# Mutations at the interface between a minibinder and a TfoX C-terminal domain protein

A tryptophan, presenting its broad indole ring from a helix, was the most distinctive residue of the site studied here. Around it lay a mixture of hydrophobic, amide and basic side chains, together with glycine-containing loops. The target was a TfoX C-terminal domain-containing protein from Gammaproteobacteria, possibly represented by a single domain, and the binder was a 92-residue minibinder.

Target sequence: MNMRIRELQGLGKKSEEILNRAGISSVEEFMASDPFELYLTLKQSVPGVGLNFLYAMLGAQEHMHWQQIARERKTAILMRLDEMGIAP

Starting binder sequence: SFEDDSPELAERIDEIAERIEERLEALGYEVFTDAYENEPDGSPLARARSRAVYLIEEVDPELPPEDVDRMSFSELIRALEEAEAELIRRAQ

This is the structural model for those sequences.
């Protein structure tokens, strides 16, 4: 009740609206979600969902800037997406 | 933190970035401005940097993030101009 998705680091009103469309309506639901599964779902239907948004979701869960996620984890993230059969 | 980072160059970045954002929206893409509007530093220079890095990587995700993160404002401007040119080519 006290925290909104839009208040998480790297997220905001637009991110919240997109996540709401995917059925994620609370911070608790978002924190329990797998950003890779959300990415898969959203990329199929929302133009503009790309690696930067995936970085932002991961950063929001871990309280890290999306650029830090990109710098430190891009290779591992791409390997995970490849294992899932998802083009980045 | 970079020698040529200045309010004047940040304004230049913002002008090019706005055009890129408009082109992406015209092509039907959602632009997640959230990622750089809530910049923890909150300064116009930090926001302009984060905005530029975001858009450059969005248009050309093959660029290594560490290379873009090291760019000065002058280098970011040139990369943004290349990104803008690429979007113009995609619209043709």
């Amino acid at each position: 009740m006290n925290m909104r998705i839009r208040e998480l680091q790297g997220l905001g009103k637009k991110s919240e609206e997109i996540l709401n469309r995917a059925g994620i309506s609370s911070v608790e639901e978002f924190m329990a979600s797998d950003p890779f599964e959300l990415y898969l779902t959203l990329k199929q239907s929302v133009p503009g969902v790309g690696l930067n948004f995936l970085y932002a979701m991961l950063g929001a869960q871990e309280h890290m800037h999306w650029q830090q996620i990109a710098r430190e984890r891009k290779t591992a993230i791409l390997m995970r997406l490849d294992e899932m059969g998802i083009a980045p | 933190s970079f020698e040529d980072d200045s309010p004047e160059l940040a304004e230049r970045i913002d002008e090019i970035a706005e055009r890129i954002e408009e082109r992406l929206e015209a092509l039907g893409y959602e632009v997640f401005t959230d990622a750089y509007e809530n910049e923890p530093d909150g300064s116009p220079l930090a926001r302009a940097r984060s905005r530029a890095v975001y858009l450059i990587e969005e248009v050309d995700p093959e660029l290594p993030p560490e290379d873009v993160d090291r760019m000065s404002f002058s280098e970011l401007i040139r990369a943004l101009e290349e990104a803008e040119a690429e979007l113009i080519r995609r619209a043709q």

All structures and effects on binding were computed, and none was measured in an experiment. Each candidate was made by mutating the best design so far, and every mutation was in the binder.

## Glutamate 58 to tyrosine

Changing glutamate 58 to tyrosine, in helix 3, was predicted to weaken binding. Glu58 had formed a hydrogen bond with target Asn52, whereas tyrosine bonded to the backbone of target Gly48. The new bond was apparently a poor substitute for pairing a carboxylate with the asparagine, and glutamate stayed.

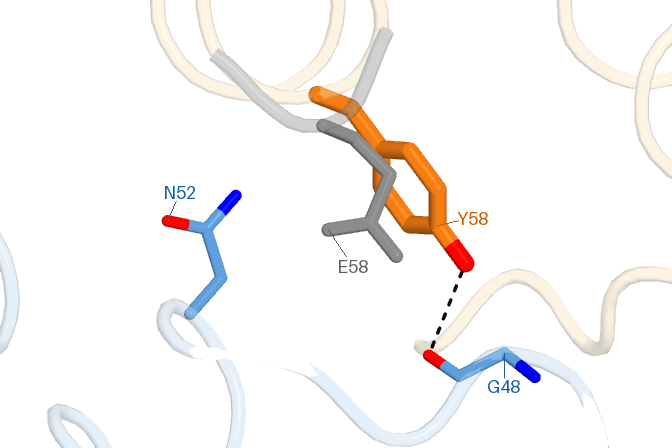
Glutamate 58 to tyrosine, with the old side chain in gray, the new one in orange, and target Gly48 and Asn52 in blue. In every panel, a dashed line is a polar contact in that particular model; the text goes by what most predictions agree on, which may be fewer bonds.

## Serine 50 to glutamine

Computed binding went down when serine 50, also in helix 3, became glutamine. The serine's hydrogen bond to target Gln67 gave way to glancing contact with target His65, Trp66 and Gln67, and binder Asp69 lost its own bond to Gln67. The short hydroxyl side chain probably suited the spacing better, and it was retained.

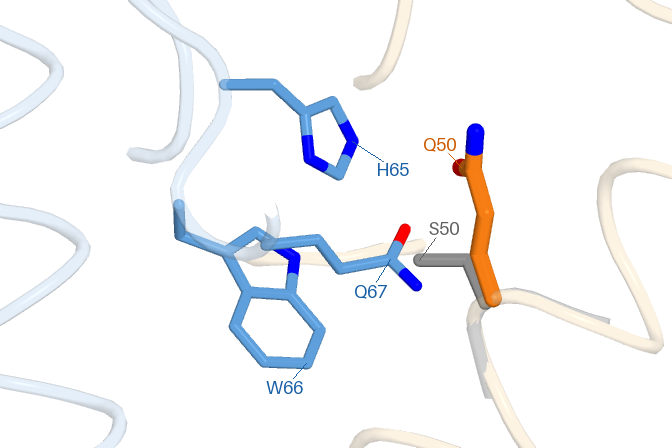
Serine 50 to glutamine, beside target His65, Trp66 and Gln67.

## Asparagine 38 to glutamine

In helix 2, asparagine 38 to glutamine was expected to enhance affinity. Asn38 had hydrogen-bonded to the backbone of target Leu11, while Gln38 only grazed target Arg6, Leu8, Leu11 and Gly12. These contacts did not explain the gain. The candidate became the best design so far.

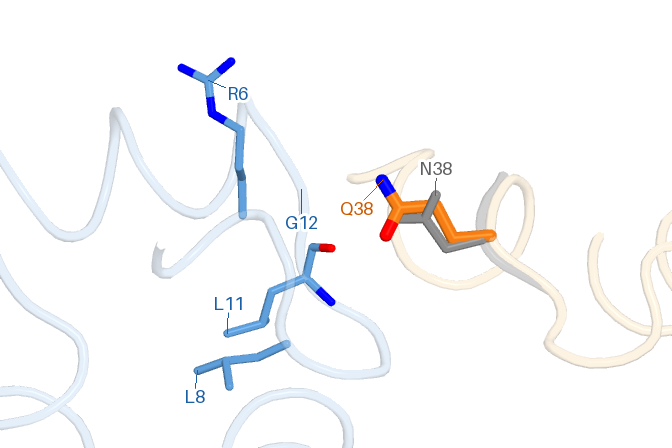
Asparagine 38 to glutamine, near target Arg6, Leu8, Leu11 and Gly12.

## Glutamine 38 to aspartate

Mutating the new glutamine 38 to aspartate left predicted binding essentially unchanged. The shorter, charged side chain had no persistent contact with the target, suggesting that glutamine's light contacts had contributed little. Gln38 was kept.

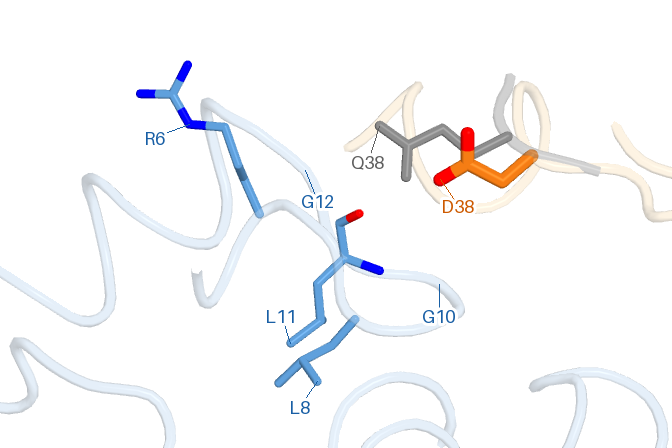
Glutamine 38 to aspartate, with target Arg6, Leu8, Gly10, Leu11 and Gly12.

## Glutamate 66 to serine and aspartate 69 to phenylalanine

A candidate combining glutamate 66 to serine with aspartate 69 to phenylalanine, both in helix 4, was predicted to bind worse. Ser66 gave up a marginal contact with target Arg71. Phe69 lay against target Gln67, Ala70 and Arg71, but could not reproduce the aspartate's hydrogen bond to Gln67 or its salt bridge with Arg71.

Elsewhere, binder Glu57 and Leu63 gained polar contacts with target Lys74, while binder Glu30 lost its salt bridge with target Lys14. The decline could not be assigned to either mutation alone, and both were dropped.

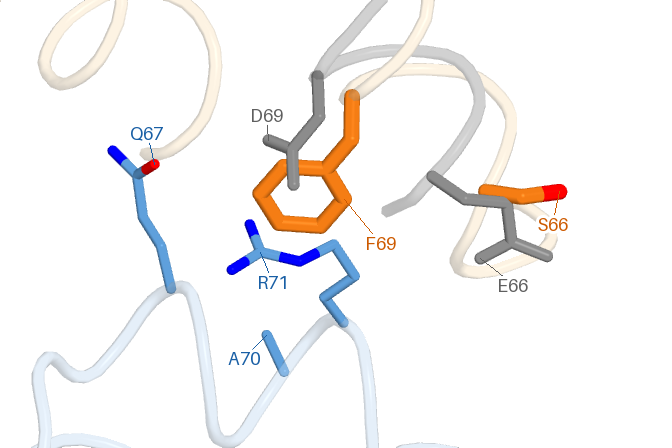
Glutamate 66 to serine and aspartate 69 to phenylalanine, with target Gln67, Ala70 and Arg71.

## Serine 50 to lysine

Serine 50 to lysine was predicted to weaken binding severely. Whereas serine had bonded to target Gln67, the lysine variant could not be placed reliably on the target, leaving its contacts unknown. Together with the glutamine result, this suggested that long side chains fitted poorly here. Ser50 remained.

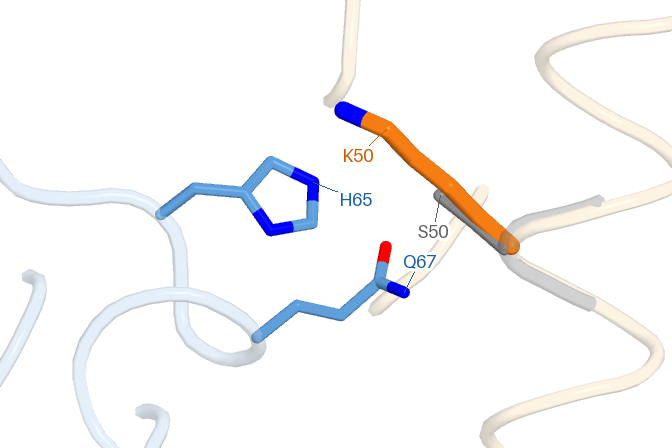
Serine 50 to lysine, superimposed on the earlier design's pose near target His65 and Gln67.

## Glutamate 57 to histidine

Replacing glutamate 57 in helix 3 with histidine was expected to reduce affinity. Glutamate had brushed target Asn52 and Lys74, and histidine brushed only Asn52. The salt bridge with target Lys14 passed from binder Glu30 to Glu25, and the backbone of binder Leu63 gained a hydrogen bond to Lys74. These scattered changes offered no clear cause, and the mutation was discarded.

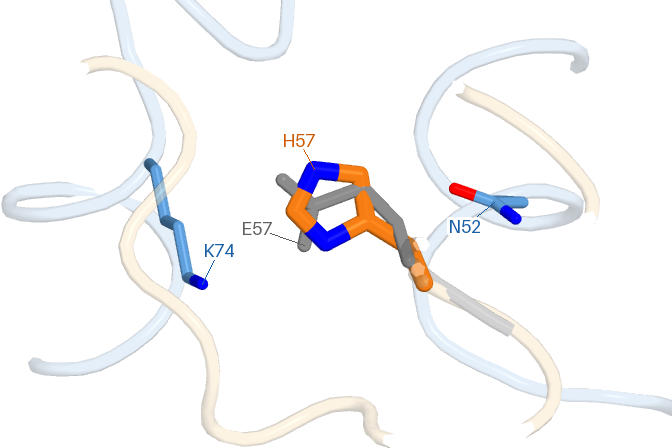
Glutamate 57 to histidine, with target Asn52 and Lys74.

## Proline 65 to alanine

With proline 65 changed to alanine in helix 4, the design was predicted to bind more weakly. The proline ring had rested against target Ala70 and Lys74, but alanine reached only Ala70. Binder Asp69 also lost its hydrogen bond to target Gln67 and its packing against target Arg71, although binder Glu30 and Glu57 gained contacts. Proline may have supplied both nonpolar surface and local rigidity, and it was kept.

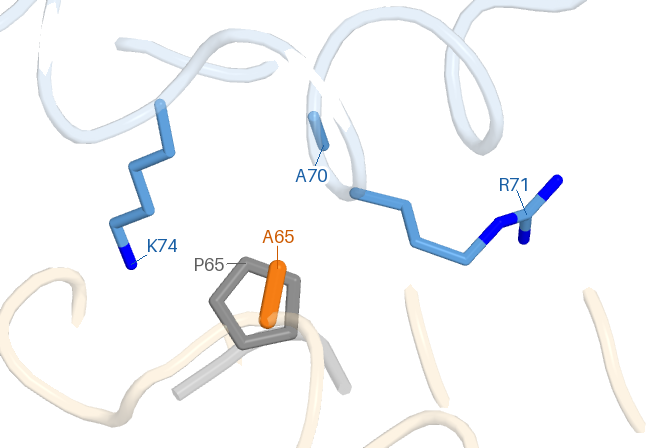
Proline 65 to alanine, beside target Ala70, Arg71 and Lys74.

## Alanine 35 to methionine

Computed binding went up on mutating alanine 35 to methionine in helix 2. Alanine had touched target Trp66 and hydrogen-bonded to it through the binder backbone. Methionine preserved both interactions and extended to target Asn52 and Ala56, so its flexible, nonpolar chain probably filled space that a methyl group left empty.

Nearby, binder Asp34 exchanged hydrogen bonds to the backbone of target Gly12 and Ser15 for a bond to that of Lys13. Met35 was carried forward.

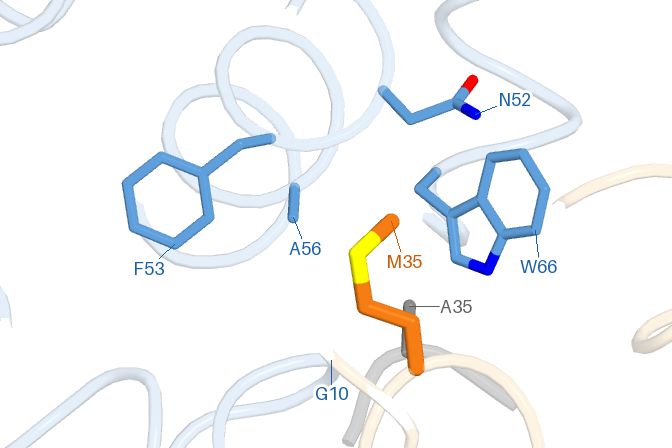
Alanine 35 to methionine, among target Gly10, Asn52, Phe53, Ala56 and Trp66.

## Valine 53 to arginine

Valine 53 to arginine, in helix 3, made little difference to expected affinity. Arginine lay against target Trp66 and Gln67, which valine only skimmed in this design, and binder Glu57 gained contacts with target Leu51, Asn52 and Tyr55. The cost of confining a long, charged side chain may have offset the added contact. Valine stayed.

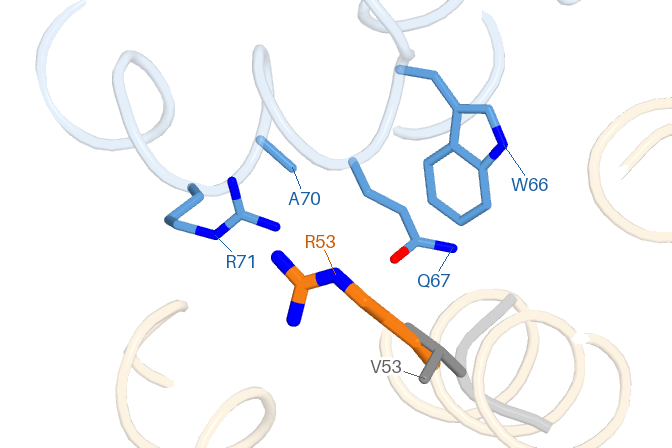
Valine 53 to arginine, with target Trp66, Gln67, Ala70 and Arg71.

## Glutamine 38 to glutamate

The candidate carrying glutamine 38 to glutamate was predicted to bind about as well as the best design so far. Faint contacts with target Arg6, Leu11 and Gly12 dwindled to Leu11 alone. As with aspartate, a negative charge seemed to matter little at this peripheral position, and Gln38 remained.

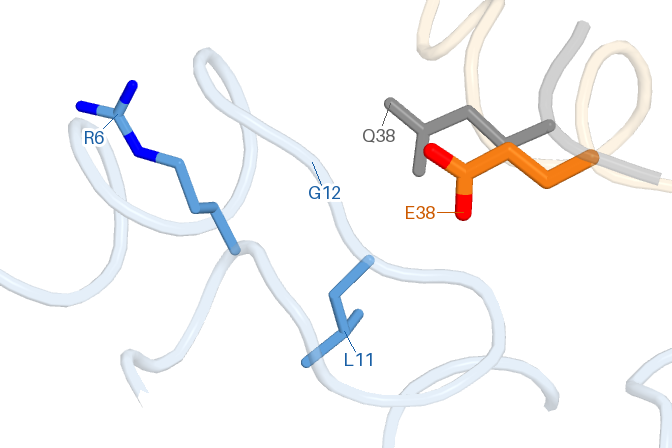
Glutamine 38 to glutamate, near target Arg6, Leu11 and Gly12.

## Glutamate 30 to valine and aspartate 69 to serine

Together, glutamate 30 to valine, in the loop before helix 2, and aspartate 69 to serine, in helix 4, were predicted to strengthen binding. Val30 lost the salt bridge with target Lys14 but still leaned on target Lys14 and Val46, and kept the backbone hydrogen bond with target Pro47. Ser69 likewise stayed against target Arg71 without a salt bridge. Binder Glu57 gained contacts with target Asn52 and Tyr55, while binder Val31 and Leu63 lost backbone hydrogen bonds to the target.

The salt bridges thus appeared dispensable, perhaps because such ion pairs often scarcely repay the cost of shedding water. Both mutations were adopted, though their separate contributions were unresolved.

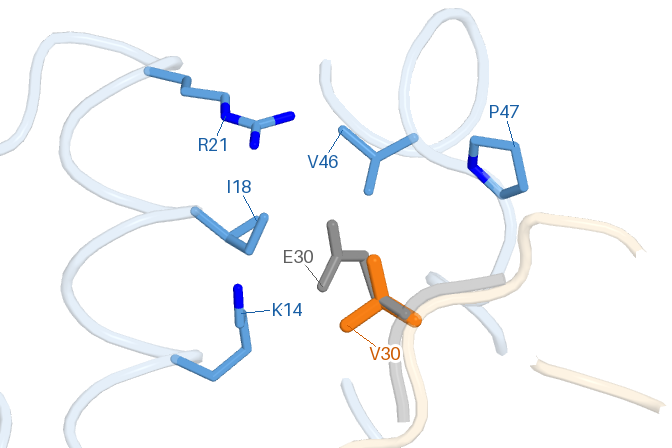
Glutamate 30 to valine, with target Lys14, Ile18, Arg21, Val46 and Pro47.

## Glutamate 57 to leucine

After glutamate 57 was changed to leucine, the design was predicted to bind more tightly. By this stage Glu57 lay against target Asn52 and Tyr55, with a hydrogen bond to Tyr55 and a salt bridge to target Lys74. Leucine traded these for contact with target Trp66. An aliphatic side chain against the indole plausibly explained the gain, since histidine had made no such contact.

Other contacts shifted too: binder Val30 moved its backbone hydrogen bond from target Pro47 to Gly48, binder Tyr29 left those residues, and the backbone of binder Glu62 bonded to Lys74. Leu57 was carried forward.

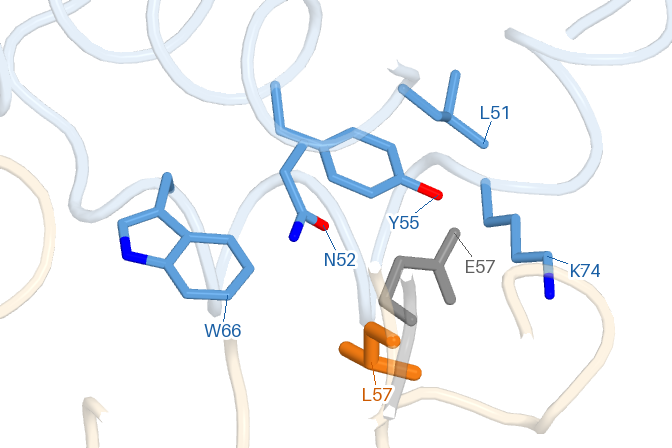
Glutamate 57 to leucine, among target Leu51, Asn52, Tyr55, Trp66 and Lys74.

## Phenylalanine 32 to tryptophan and proline 65 to tryptophan

Pairing phenylalanine 32 to tryptophan with proline 65 to tryptophan was expected to reduce affinity sharply. From its loop, Phe32 had nestled among target Lys14, Ser15, Ile18, Val49 and Phe53. Trp32 lost Val49 and bonded to the backbone of target Gly48, which binder Val30 no longer held. In helix 4, Trp65 gained a hydrogen bond to target Gln67 but lost contact with target Lys74. Either bulky ring could have disturbed the fit, and neither was kept.

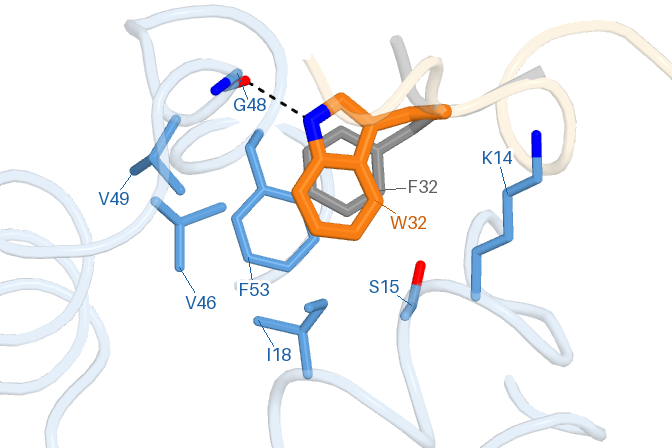
Phenylalanine 32 to tryptophan, with target Lys14, Ser15, Ile18, Val46, Gly48, Val49 and Phe53.

## Aspartate 34 to glutamate

Computed binding held roughly steady when aspartate 34 in helix 2 became glutamate. Aspartate had rested on target Gly12 and bonded to the backbone of target Lys13 and Lys14. Glutamate lay along target Leu11 and Gly12, bonding to the backbone of Gly12 and to both the backbone and side chain of target Ser15. Either carboxylate apparently found suitable partners in this stretch, and Asp34 was retained.

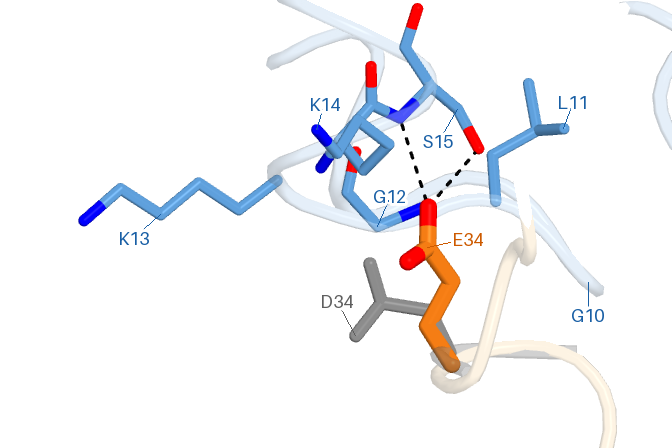
Aspartate 34 to glutamate, beside the target segment from Gly10 to Ser15.

## Methionine 35 to serine

Methionine 35 to serine was predicted to weaken binding. Serine kept the backbone hydrogen bond to target Trp66 and added a bond to the backbone of target Gly10, but surrendered the packing against target Asn52, Ala56 and Trp66. Binder Val30 also lost its hold on target Gly48. Like the comparison with alanine, this pointed to a need for nonpolar bulk, and Met35 stayed.

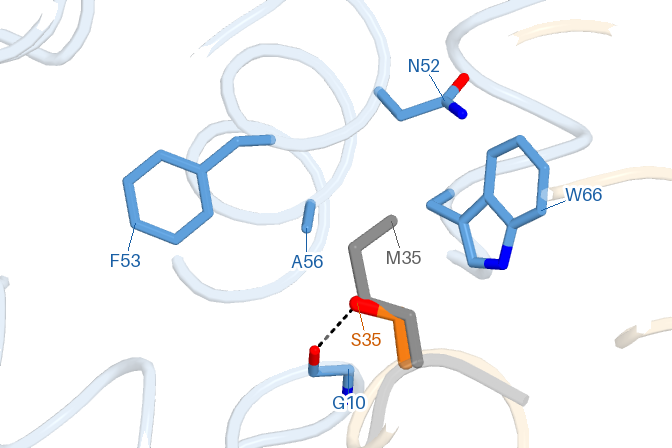
Methionine 35 to serine, among target Gly10, Asn52, Phe53, Ala56 and Trp66.

## Phenylalanine 32 to leucine and glutamate 58 to arginine

A candidate with phenylalanine 32 to leucine and glutamate 58 to arginine was predicted to bind far worse. The smaller leucine still reached target Lys14 and Phe53, but not Ser15, Ile18 or Val49. Arg58, like tyrosine earlier, abandoned target Asn52 for the backbone of target Gly48, while binder Val30 lost contact with Lys14 and Gly48. Either mutation may have contributed, and both were discarded.

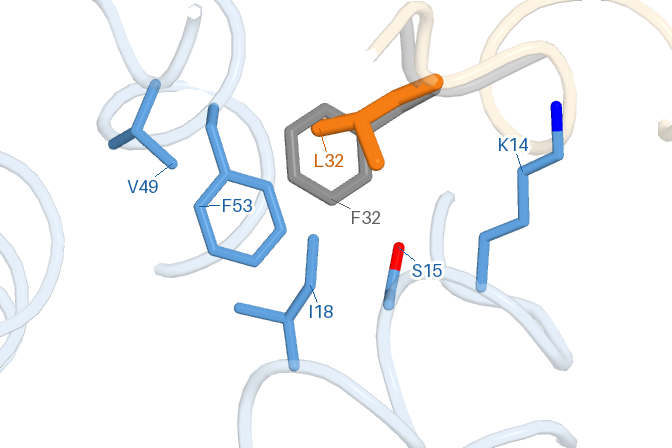
Phenylalanine 32 to leucine, with target Lys14, Ser15, Ile18, Val49 and Phe53.

## Glutamate 66 to lysine

Glutamate 66 to lysine, in helix 4, had no appreciable effect on predicted binding. Both side chains lay against target Arg71, suggesting that this contact depended little on charge. Binder Asp34 rearranged its hydrogen bonds, and binder Leu57 lost contact with target Trp66, a reason for caution in crediting leucine's benefit to that contact alone. Glu66 was kept.

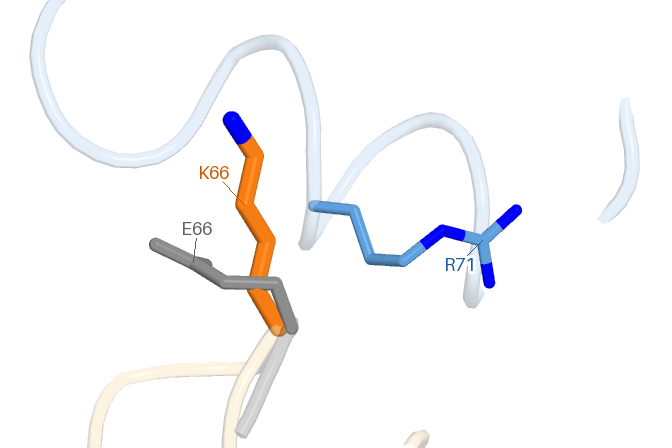
Glutamate 66 to lysine, beside target Arg71.

## The resulting design and the preferences of the target

The best design overall combined glutamate 30 to valine, alanine 35 to methionine, asparagine 38 to glutamine, glutamate 57 to leucine and aspartate 69 to serine. It was predicted to bind far more tightly than the starting design, and its interface was modelled with confidence.

Final binder sequence: SFEDDSPELAERIDEIAERIEERLEALGYVVFTDMYEQEPDGSPLARARSRAVYLILEVDPELPPEDVSRMSFSELIRALEEAEAELIRRAQ

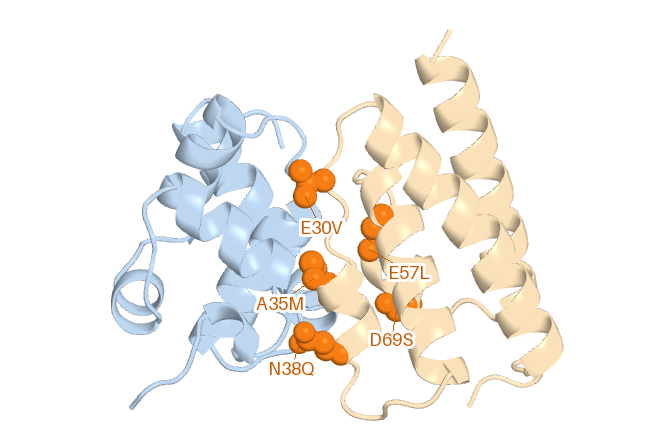
The final complex, with the target in pale blue, the binder in pale orange, and side chains that differ from the start as orange spheres.

The predictions favored nonpolar side chains around target Trp66, with methionine at binder position 35 and leucine at 57 joining the unmutated Tyr54. They also favored keeping binder Phe32 against target Ile18, Val49 and Phe53, although its replacements were examined only alongside other mutations. Binder Pro65 was preferred to alanine against target Ala70 and Lys74.

The favored polar contacts came from a small serine at binder position 50 facing target Gln67, a glutamate at 58 facing target Asn52, and either acidic residue at 34 facing the target backbone near Gly12. Valine at 30 and serine at 69 were jointly preferred to salt-bridging acids, while position 38 accepted glutamine, aspartate or glutamate, and positions 53 and 66 tolerated a change of charge.

The predictions argued against long side chains at binder position 50, small ones at 35, histidine at 57, and replacements at 58 that gave up target Asn52. They also disfavored the paired mutations that altered the size of Phe32 or placed aromatic rings at 65 or 69.